# Side-chain substitutions in a minibinder against the ATP synthase epsilon chain

The binder covered a surface of the Bacillota ATP synthase epsilon chain made up of a largely hydrophobic face of beta strands, its bordering loops and a neighbouring helical region. All structures and outcomes described here came from computation, with each design judged by its predicted interface rather than by experiment.

Target sequence: MPKGLKGKDDMRIRVIVPNGMVLEREALKITAPGTEGFFQVLPRHVSSSWSLRQGVLTVLGEDGEEHMAIDEGFLVKQDDLVIVTCLRAMRGESLETLLESVDRSFRETEEKEQQLKEVLVKLETETLKSFMDLG

Starting binder, 71 residues: NSERLRRWLRRYALLQTLLRAKRIIRDELDDDDDGDDDDREEINRQIEEVEEEIEEVKKEIKKELEEEEQQ

Computed backbone of the complex, before any changes:
Amino acid sequence: MPKGLKGKDDMRIRVIVPNGMVLEREALKITAPGTEGFFQVLPRHVSSSWSLRQGVLTVLGEDGEEHMAIDEGFLVKQDDLVIVTCLRAMRGESLETLLESVDRSFRETEEKEQQLKEVLVKLETETLKSFMDLG
Amino acid sequence: NSERLRRWLRRYALLQTLLRAKRIIRDELDDDDDGDDDDREEINRQIEEVEEEIEEVKKEIKKELEEEEQQ
């Protein structure tokens, strides 16, 4: 059955990076790092889109919380489906480790250039061709 | 210069993944027998907006690349 039991109030979240899907699971609450501050998404929230900054995404399920470090992106909710897109996502063992990774990423400009190159290489060949034809 | 170009390239990459996300949502709405026609029209409008923004970002990238070639 693609949705949980009828009468259960939950969402399904997918976290997508250019190279594929990092996470797909049920969620009772999502806490996300919005560009204007952290915000929470609950199942009854109207369909909406938000811009995300670098930070930690937290997904609360029936078995507890899961944290994920994400780079800039968007969160799009349509009914009970939530899609998070971002340039980079890392799963980790602890919130401390994830916070350190996010903080380091903000400070290292050369690393950000390399990450962007890797993202562009991982995009479809047609996308890369489009950039090369611009020159 | 290179900082502006990097920001535009990053924006392009983000918009491409956002476009993918909205197309997934559209596919889900098309499969739903109880789908709302207003929701389908709205997601199509949003996809068109993202596609237009992608084209504007491509113009900015071209502009930055042309400035780098001129000496």
């Amino acid at each position: 059955m693609p949705k949980g039991l009828k009468g259960k109030d939950d969402m399904r979240i997918r976290v997508i990076v250019p190279n594929g899907m990092v996470l797909e699971r049920e969620a009772l609450k999502i806490t996300a790092p919005g560009t204007e501050g952290f915000f929470q998404v609950l199942p009854r929230h109207v369909s909406s889109s938000w811009s995300l900054r670098q930070g930690v995404l937290t997904v609360l399920g029936e078995d507890g919380e899961e944290h994920m470090a994400i780079d800039e992106g968007f969160l799009v909710k349509q009914d009970d489906l939530v899609i998070v897109t971002c340039l980079r996502a890392m799963r980790g063992e602890s919130l401390e480790t994830l916070l350190e990774s996010v903080d380091r990423s903000f400070r290292e400009t050369e690393e950000k250039e390399q990450q962007l190159k890797e993202v562009l290489v991982k995009l479809e060949t047609e996308t890369l061709k489009s950039f090369m034809d611009l020159g | 210069n290179s900082e502006r170009l990097r920001r535009w390239l990053r924006r392009y990459a983000l918009l491409q993944t956002l476009l993918r996300a909205k197309r997934i949502i559209r596919d889900e709405l098309d499969d739903d027998d109880d789908g709302d026609d207003d929701d389908r029209e709205e997601i199509n409008r949003q996809i068109e907006e993202v596609e237009e923004e992608i084209e504007e970002v491509k113009k900015e990238i071209k502009k930055e690349l042309e400035e780098e070639e001129q000496q």

At the outset, the binder's first helix made most of the contacts, running from target E113 and L120, past the acidic loop residues D71 and E72, and across F74, V76, I83 and T85 on the strands. Each step altered the parent sequence, meaning the best design up to that point, and was compared with it.

## 1. R6->Y/I25->V

Both positions lay in the binder's first helix, where R6 formed a salt bridge with target E113 and I25 rested on target V76, Q78 and I83. The variant scored above the starting design and became the parent sequence. Y6 lay against target K112, E113 and L116, V25 kept only Q78, and binder A21 gained contact with target T85. Aromatic packing may have repaid the lost salt bridge, although neither substitution was tested alone.

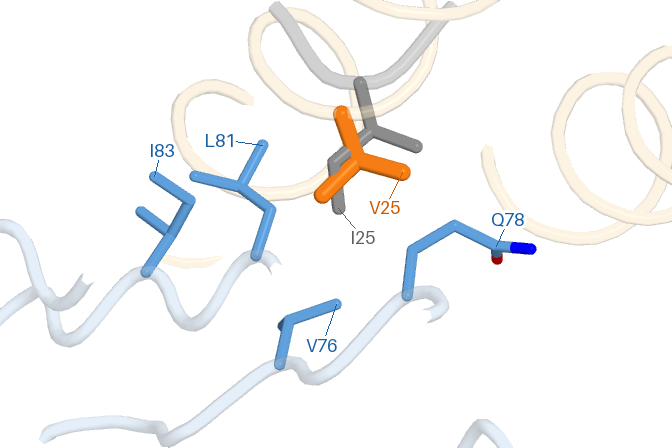
I25->V beside target V76, Q78, L81 and I83, with the old side chain in gray, the new one in orange and target residues in blue. Only one of the repeated predictions is pictured each time, with dashes for its possible hydrogen bonds; the text goes by what most predictions agree on, which may be fewer bonds.

## 2. L9->S/L18->M

These first-helix leucines sat on different parts of the target, L9 against helical L120 and L18 against F74 on a strand. The pair scored far below the parent sequence and was discarded. S9 touched target F131 instead, M18 stayed on F74, and binder A21 lost target V76. A polar serine in hydrophobic surroundings, or a more flexible side chain on F74, could have been responsible.

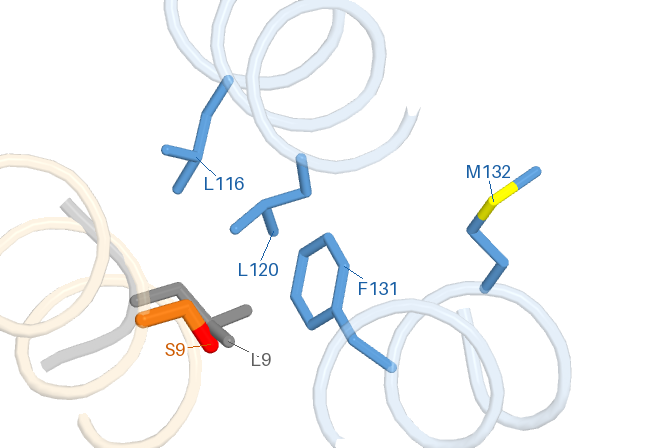
L9->S with target L116, L120, F131 and M132.

## 3. L9->A/D31->A

Binder L9 contacted target L120, whereas D31, further along the first helix, had no lasting partner on the target. This design scored above its parent, and both alanines were carried forward. The binder shifted, A9 only grazed target L116, A31 remained out of contact, and binder Q16 left target L123. A large side chain was evidently unnecessary at position 9, but the contacts did not explain the gain or assign it to either substitution.

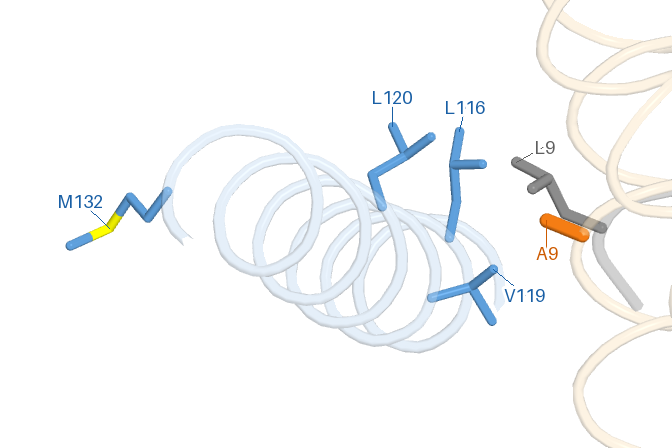
L9->A with target L116, V119, L120 and M132.

## 4. I24->W

In the first helix, binder I24 lay against I83 on the target's strand face. Tryptophan here scored far below the parent sequence and was rejected. The variant could not be placed on the target with confidence, so its contacts were unknown. The indole ring was probably too large for the space beside I83.

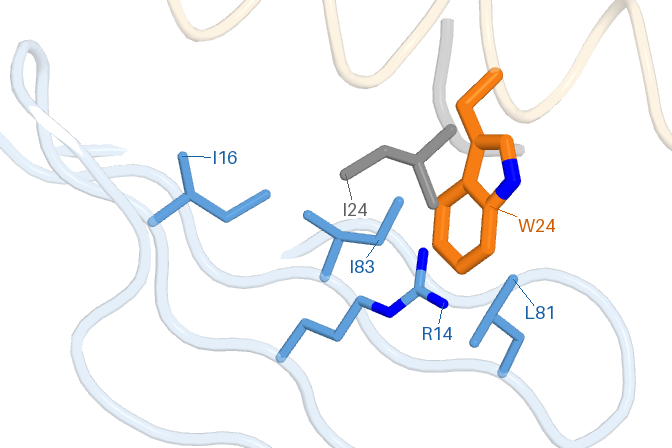
I24->W near target R14, I16, L81 and I83.

## 5. T17->K/I61->M

Binder T17, midway along the first helix, touched target T85 and made a backbone hydrogen bond to it, while I61 in the second helix contacted target L123. The score fell far below that of the parent, which was retained. In a shifted pose, K17 kept the hydrogen bond and extended to target C86 and L87, and M61 had no stable contact. Binder R10 lost its salt bridge to target D71, and both R10 and L14 lost L87, suggesting that lysine crowded its neighbours off this loop.

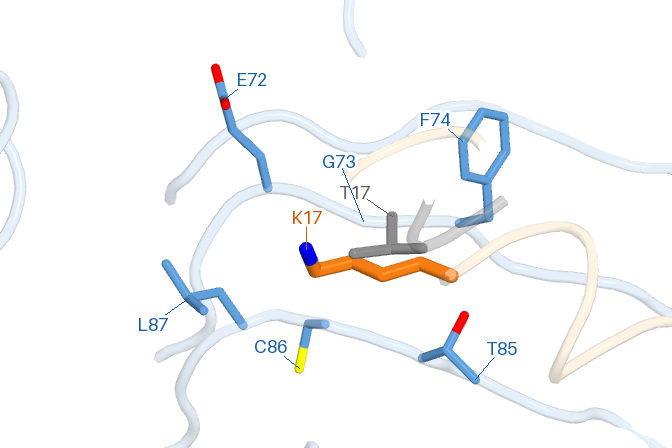
T17->K with target E72, F74, T85, C86 and L87.

## 6. L18->I/A21->M

About one helical turn apart, binder L18 touched target F74 and A21 sat against V76, I83 and T85. Together the substitutions scored far below the parent sequence and were dropped. No reliable binding pose emerged. Methionine may have been too long for the space alanine occupied, though the branching of isoleucine close to the backbone could also have disturbed the fit.

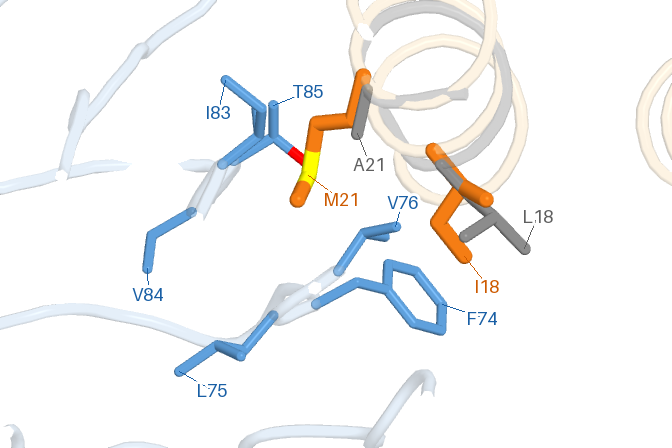
A21->M and L18->I near target F74, V76, I83 and T85, with the variant laid onto the earlier design's pose.

## 7. T17->K

Here lysine alone replaced binder T17, the residue that packed against and hydrogen-bonded to target T85. It scored far below the parent and was not kept. K17 again preserved the backbone bond and reached target C86 and L87, while binder R10 lost D71 and L87, and L14 lost L87. Lysine was therefore enough to produce a loss like that of step 5, probably by displacing contacts more useful than its own.

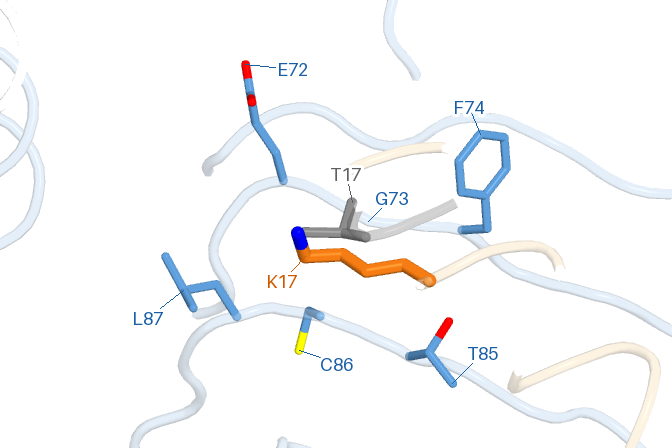
T17->K as a single substitution, with target E72, F74, T85, C86 and L87.

## 8. A21->V

This substitution added two methyl groups to binder A21, which faced target V76, I83 and T85. The result scored far below the parent sequence, so alanine stayed. V21 touched the same residues, but binder T17 lost its backbone hydrogen bond to T85, and R20 lost both target I16 and its hydrogen bond to the V17 backbone. Even this modest bulk appeared to hold the helix away from the strands.

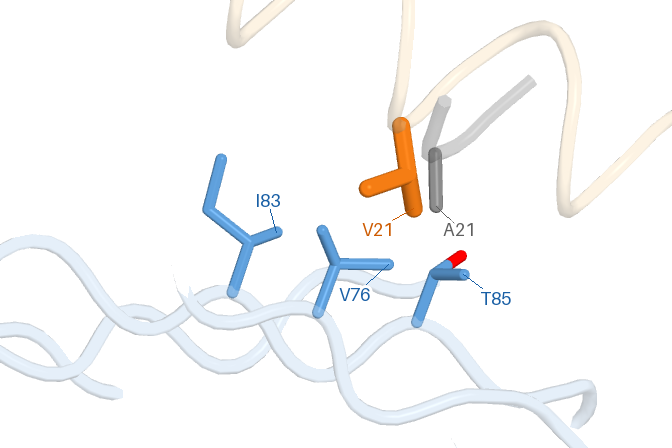
A21->V against target V76, I83 and T85.

## 9. R20->Y/K62->L

Binder R20 in the first helix lay on target I16 and hydrogen-bonded to the backbone of V17; K62 in the second helix made no consistent contact. The variant scored about level with the parent and was not adopted. Y20 kept I16 without the hydrogen bond, and L62 reached target T127. Either that bond mattered little or the new packing offset its loss.

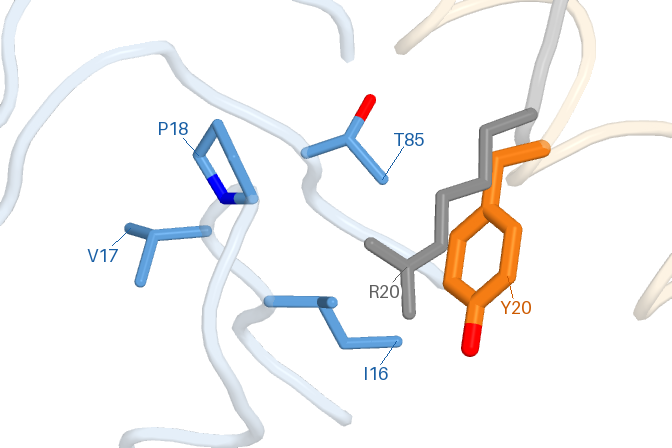
R20->Y with target I16, V17, P18 and T85.

## 10. Y12->L/L18->I

Within the binder's first helix, Y12 contacted target L123 and L18 contacted target F74. This combination scored far below the parent sequence and was set aside. The prediction gave no trustworthy pose. Because step 6 shared L18->I and ended the same way, isoleucine plausibly fitted poorly against F74, although removing the aromatic ring at position 12 may have contributed.

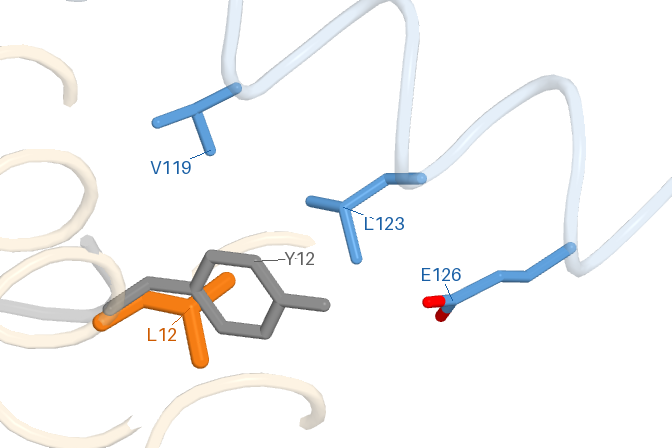
Y12->L near target V119, L123 and E126, with the variant laid onto the earlier design's pose.

## 11. A13->S/I24->L

Binder A13 only brushed target L87, and I24, three turns along the same helix, rested on I83. The design scored below its parent and went no further. S13 lightly touched target L87 and V119, L24 still met I83, and binder A21 lost V76. The altered shape at position 24 may have loosened the nearby packing, or the serine hydroxyl may have been ill suited to its nonpolar neighbours.

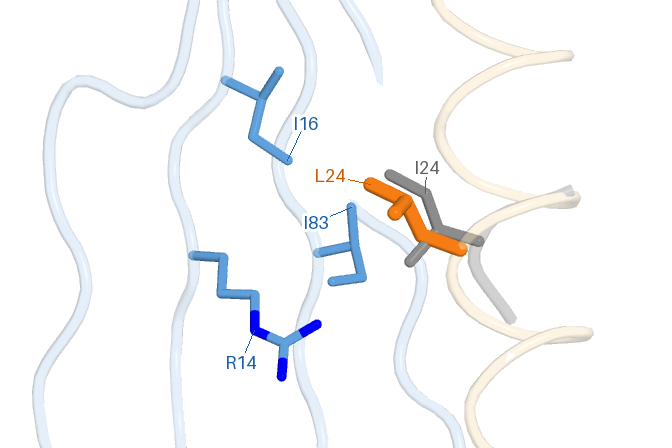
I24->L with target R14, I16 and I83.

## 12. I61->K/L65->V

Both substitutions fell in the binder's second helix, where I61 touched target L123 and L65 had marginal contact with L120. The score was essentially unchanged, and the parent sequence remained in place. The pose moved, leaving K61 and V65 just grazing target L134. Tolerance of a charge in place of isoleucine suggested that this stretch contributed little to predicted binding.

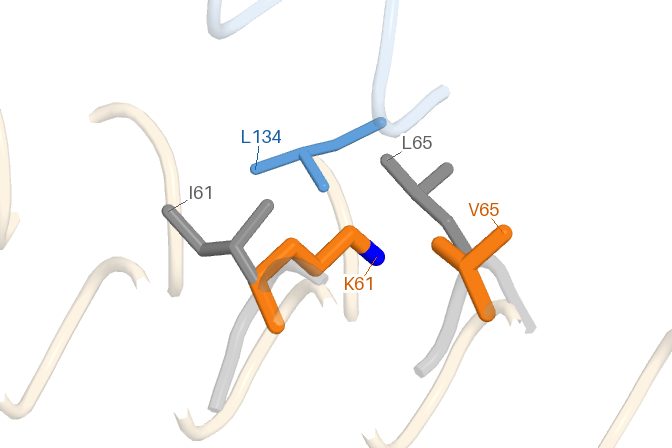
I61->K and L65->V near target L134, with the old binder laid onto the new pose.

## 13. Y6->F/K58->M

In the parent, binder Y6 in the first helix lay against target L116, and K58 in the second against L123. The variant scored on a par with it and was not carried forward. F6 contacted target E113 and L116, while M58 had no persistent partner. The ring at position 6 thus seemed to serve equally well without its hydroxyl.

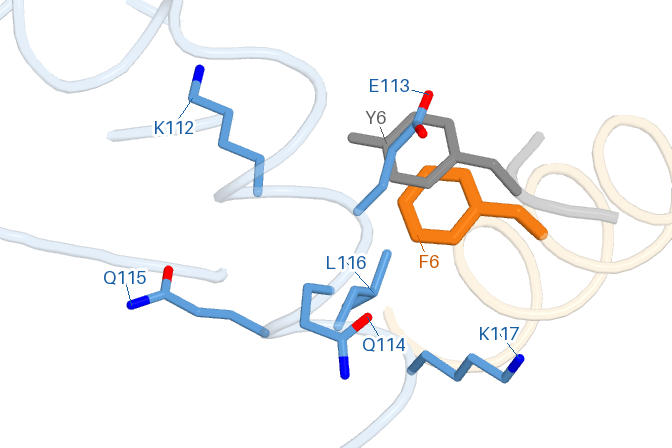
Y6->F beside the target stretch from K112 to K117.

## 14. T17->G

Glycine removed the side chain of binder T17, which touched target T85 alongside its backbone hydrogen bond. This scored above the parent sequence and replaced it. The pose shifted and G17 kept the bond, although binder A21 lost T85 and R20 lost its hydrogen bond to target V17. Glycine usually destabilises a helix, but here it may have let the backbone settle more comfortably against the strand, consistent with the poor showing of the much larger lysine.

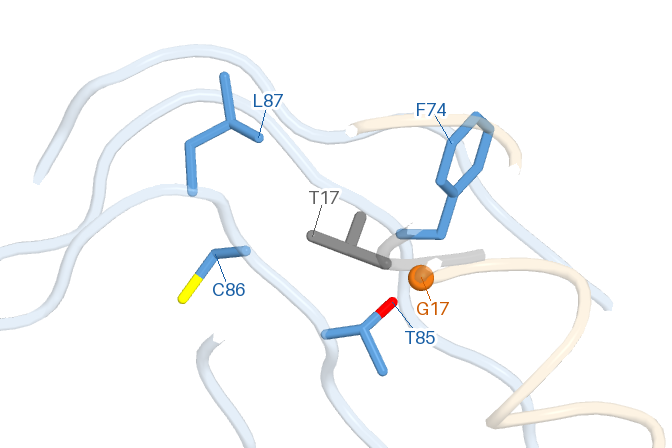
T17->G with target F74, T85, C86 and L87.

## 15. L18->V/V25->L

Facing the strands, binder L18 contacted target F74 and V25 contacted Q78. Exchanging the two side chains gave a design that scored far below the parent and was rejected. V18 still touched F74, and L25 reached V76, Q78 and I83. However, the binder moved: its A21 traded target V76 for F74, K22 lost a hydrogen bond to target S49, and L29 left Q78. Less bulk at one position and more at the other may have tilted the helix.

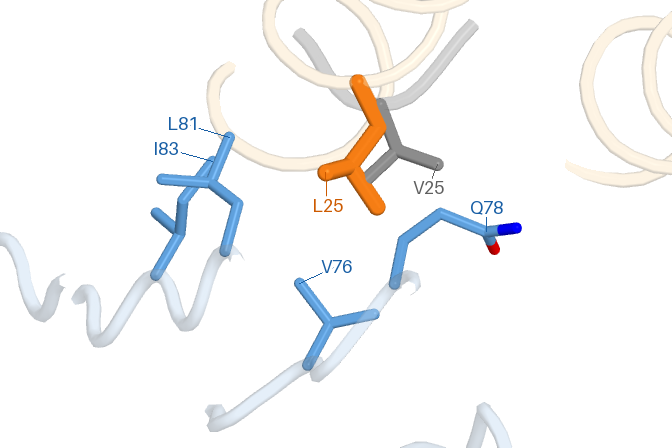
V25->L with target V76, Q78, L81 and I83.

## 16. R10->E/L29->A

Binder R10 formed salt bridges with target D71 and E72 and lay against L87 and L116, while L29, late in the first helix, touched Q78. The pair scored below the parent sequence and was not retained. In the shifted pose, E10 paired with target K112 but sat near the like charge of E72. A29 still touched Q78, although binder D39 lost its hydrogen bond to that residue. Reversing the charge beside the acidic loop was the likelier cause.

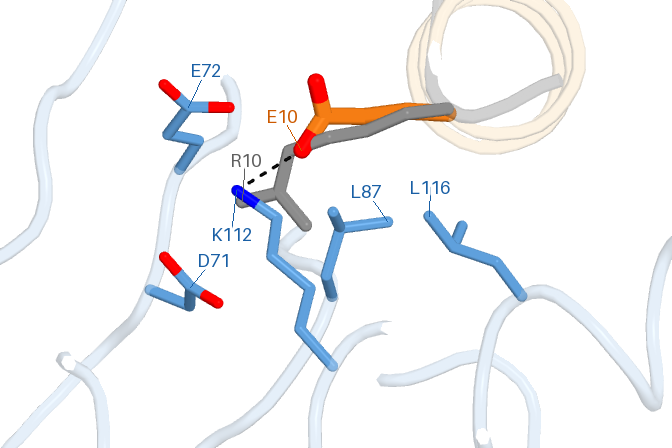
R10->E with target D71, E72, L87, K112 and L116.

## 17. Q16->H

Binder Q16, in the first helix, had no regular contact with the target at this stage. Histidine scored neither above nor below the parent to any clear degree, and glutamine was kept. H16 also found no partner, while a shift brought binder L65 onto target V121 and took R10 off L116. The position appeared to lie outside the working interface.

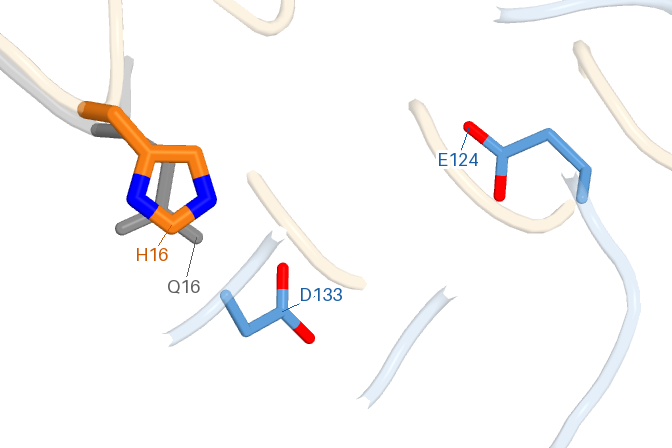
Q16->H with target E124 and D133.

## 18. R10->L/A13->F

These substitutions replaced binder R10, the salt-bridge partner of target D71 and E72, and A13, which lightly touched L87 and L120. The variant scored below the parent sequence and was discarded. The pose changed, with L10 keeping only L87 and F13 contacting target P18, L87 and V119. The added hydrophobic packing apparently did not compensate for the lost salt bridges, though phenylalanine may itself have been too bulky.

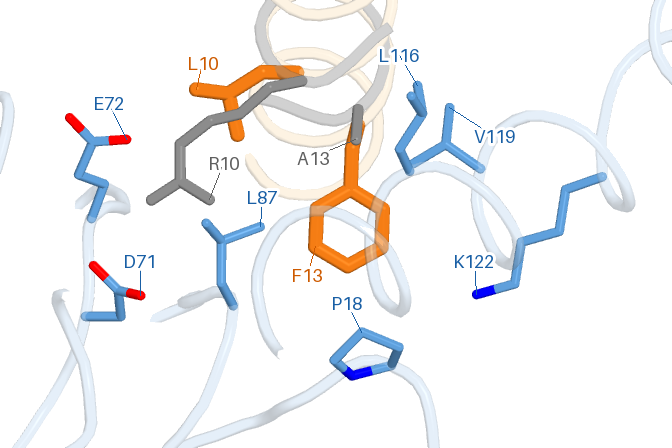
R10->L and A13->F with target P18, D71, E72, L87, L116 and V119.

## 19. Q16->N/D39->K

Binder Q16 had no stable partner, while D39 in the second helix hydrogen-bonded to target Q78 and lay near the like-charged D79. The design scored about the same as the parent, which therefore stood. In a shifted pose, N16 stayed out of contact and K39 formed a salt bridge with D79 in place of the hydrogen bond. One polar interaction had probably been exchanged for another of similar worth.

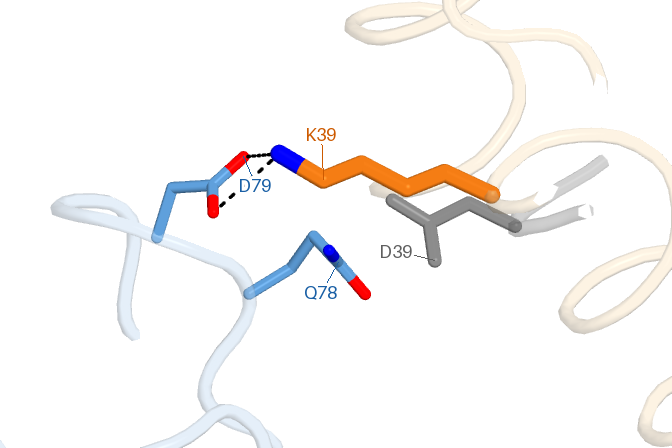
D39->K with target Q78 and D79.

## The best design and the target's preferences

The best design came from step 14 and carried R6->Y/L9->A/T17->G/I25->V/D31->A. It scored far above the starting design, and its interface was predicted with confidence.

Final sequence: NSERLYRWARRYALLQGLLRAKRIVRDELDADDDGDDDDREEINRQIEEVEEEIEEVKKEIKKELEEEEQQ

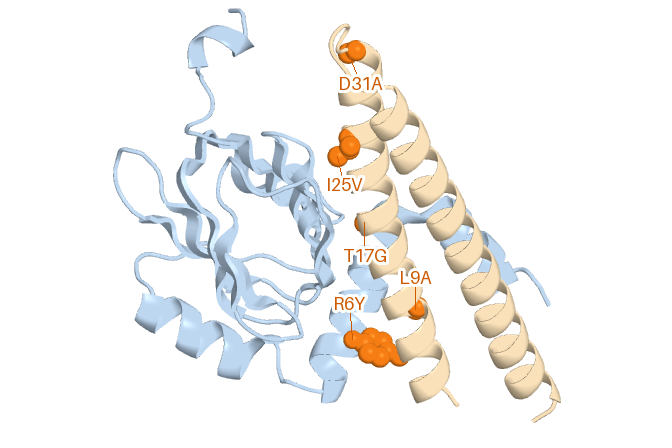
The final complex, with the target in pale blue, the binder in pale orange and the side chains that differ from the start as orange spheres.

The predictions favoured a first helix lying close to the target's strands, with glycine at binder position 17, hydrogen-bonded through its backbone to target T85, and alanine at 21 against V76 and I83. Around these small residues they favoured leucine at 18 on target F74 and isoleucine at 24 on I83. Every design that replaced L18 scored far below its parent, though each also carried another substitution.

Binder R10 supplied the positive charge that suited target D71 and E72, and shared L87 with binder L14. An aromatic ring at 6 against the target helix, alanine at 9 near L120 and valine at 25 on Q78 were also favoured, on the evidence of paired substitutions. Position 16 and most tested sites in the second helix tolerated change without gain.

The clearest things to avoid, according to the predictions, were lysine at 17, anything larger than alanine at 21 and tryptophan at 24, followed less certainly by replacing L18 or R10. On this surface, a close fit appeared to matter more for predicted binding than additional side-chain contact.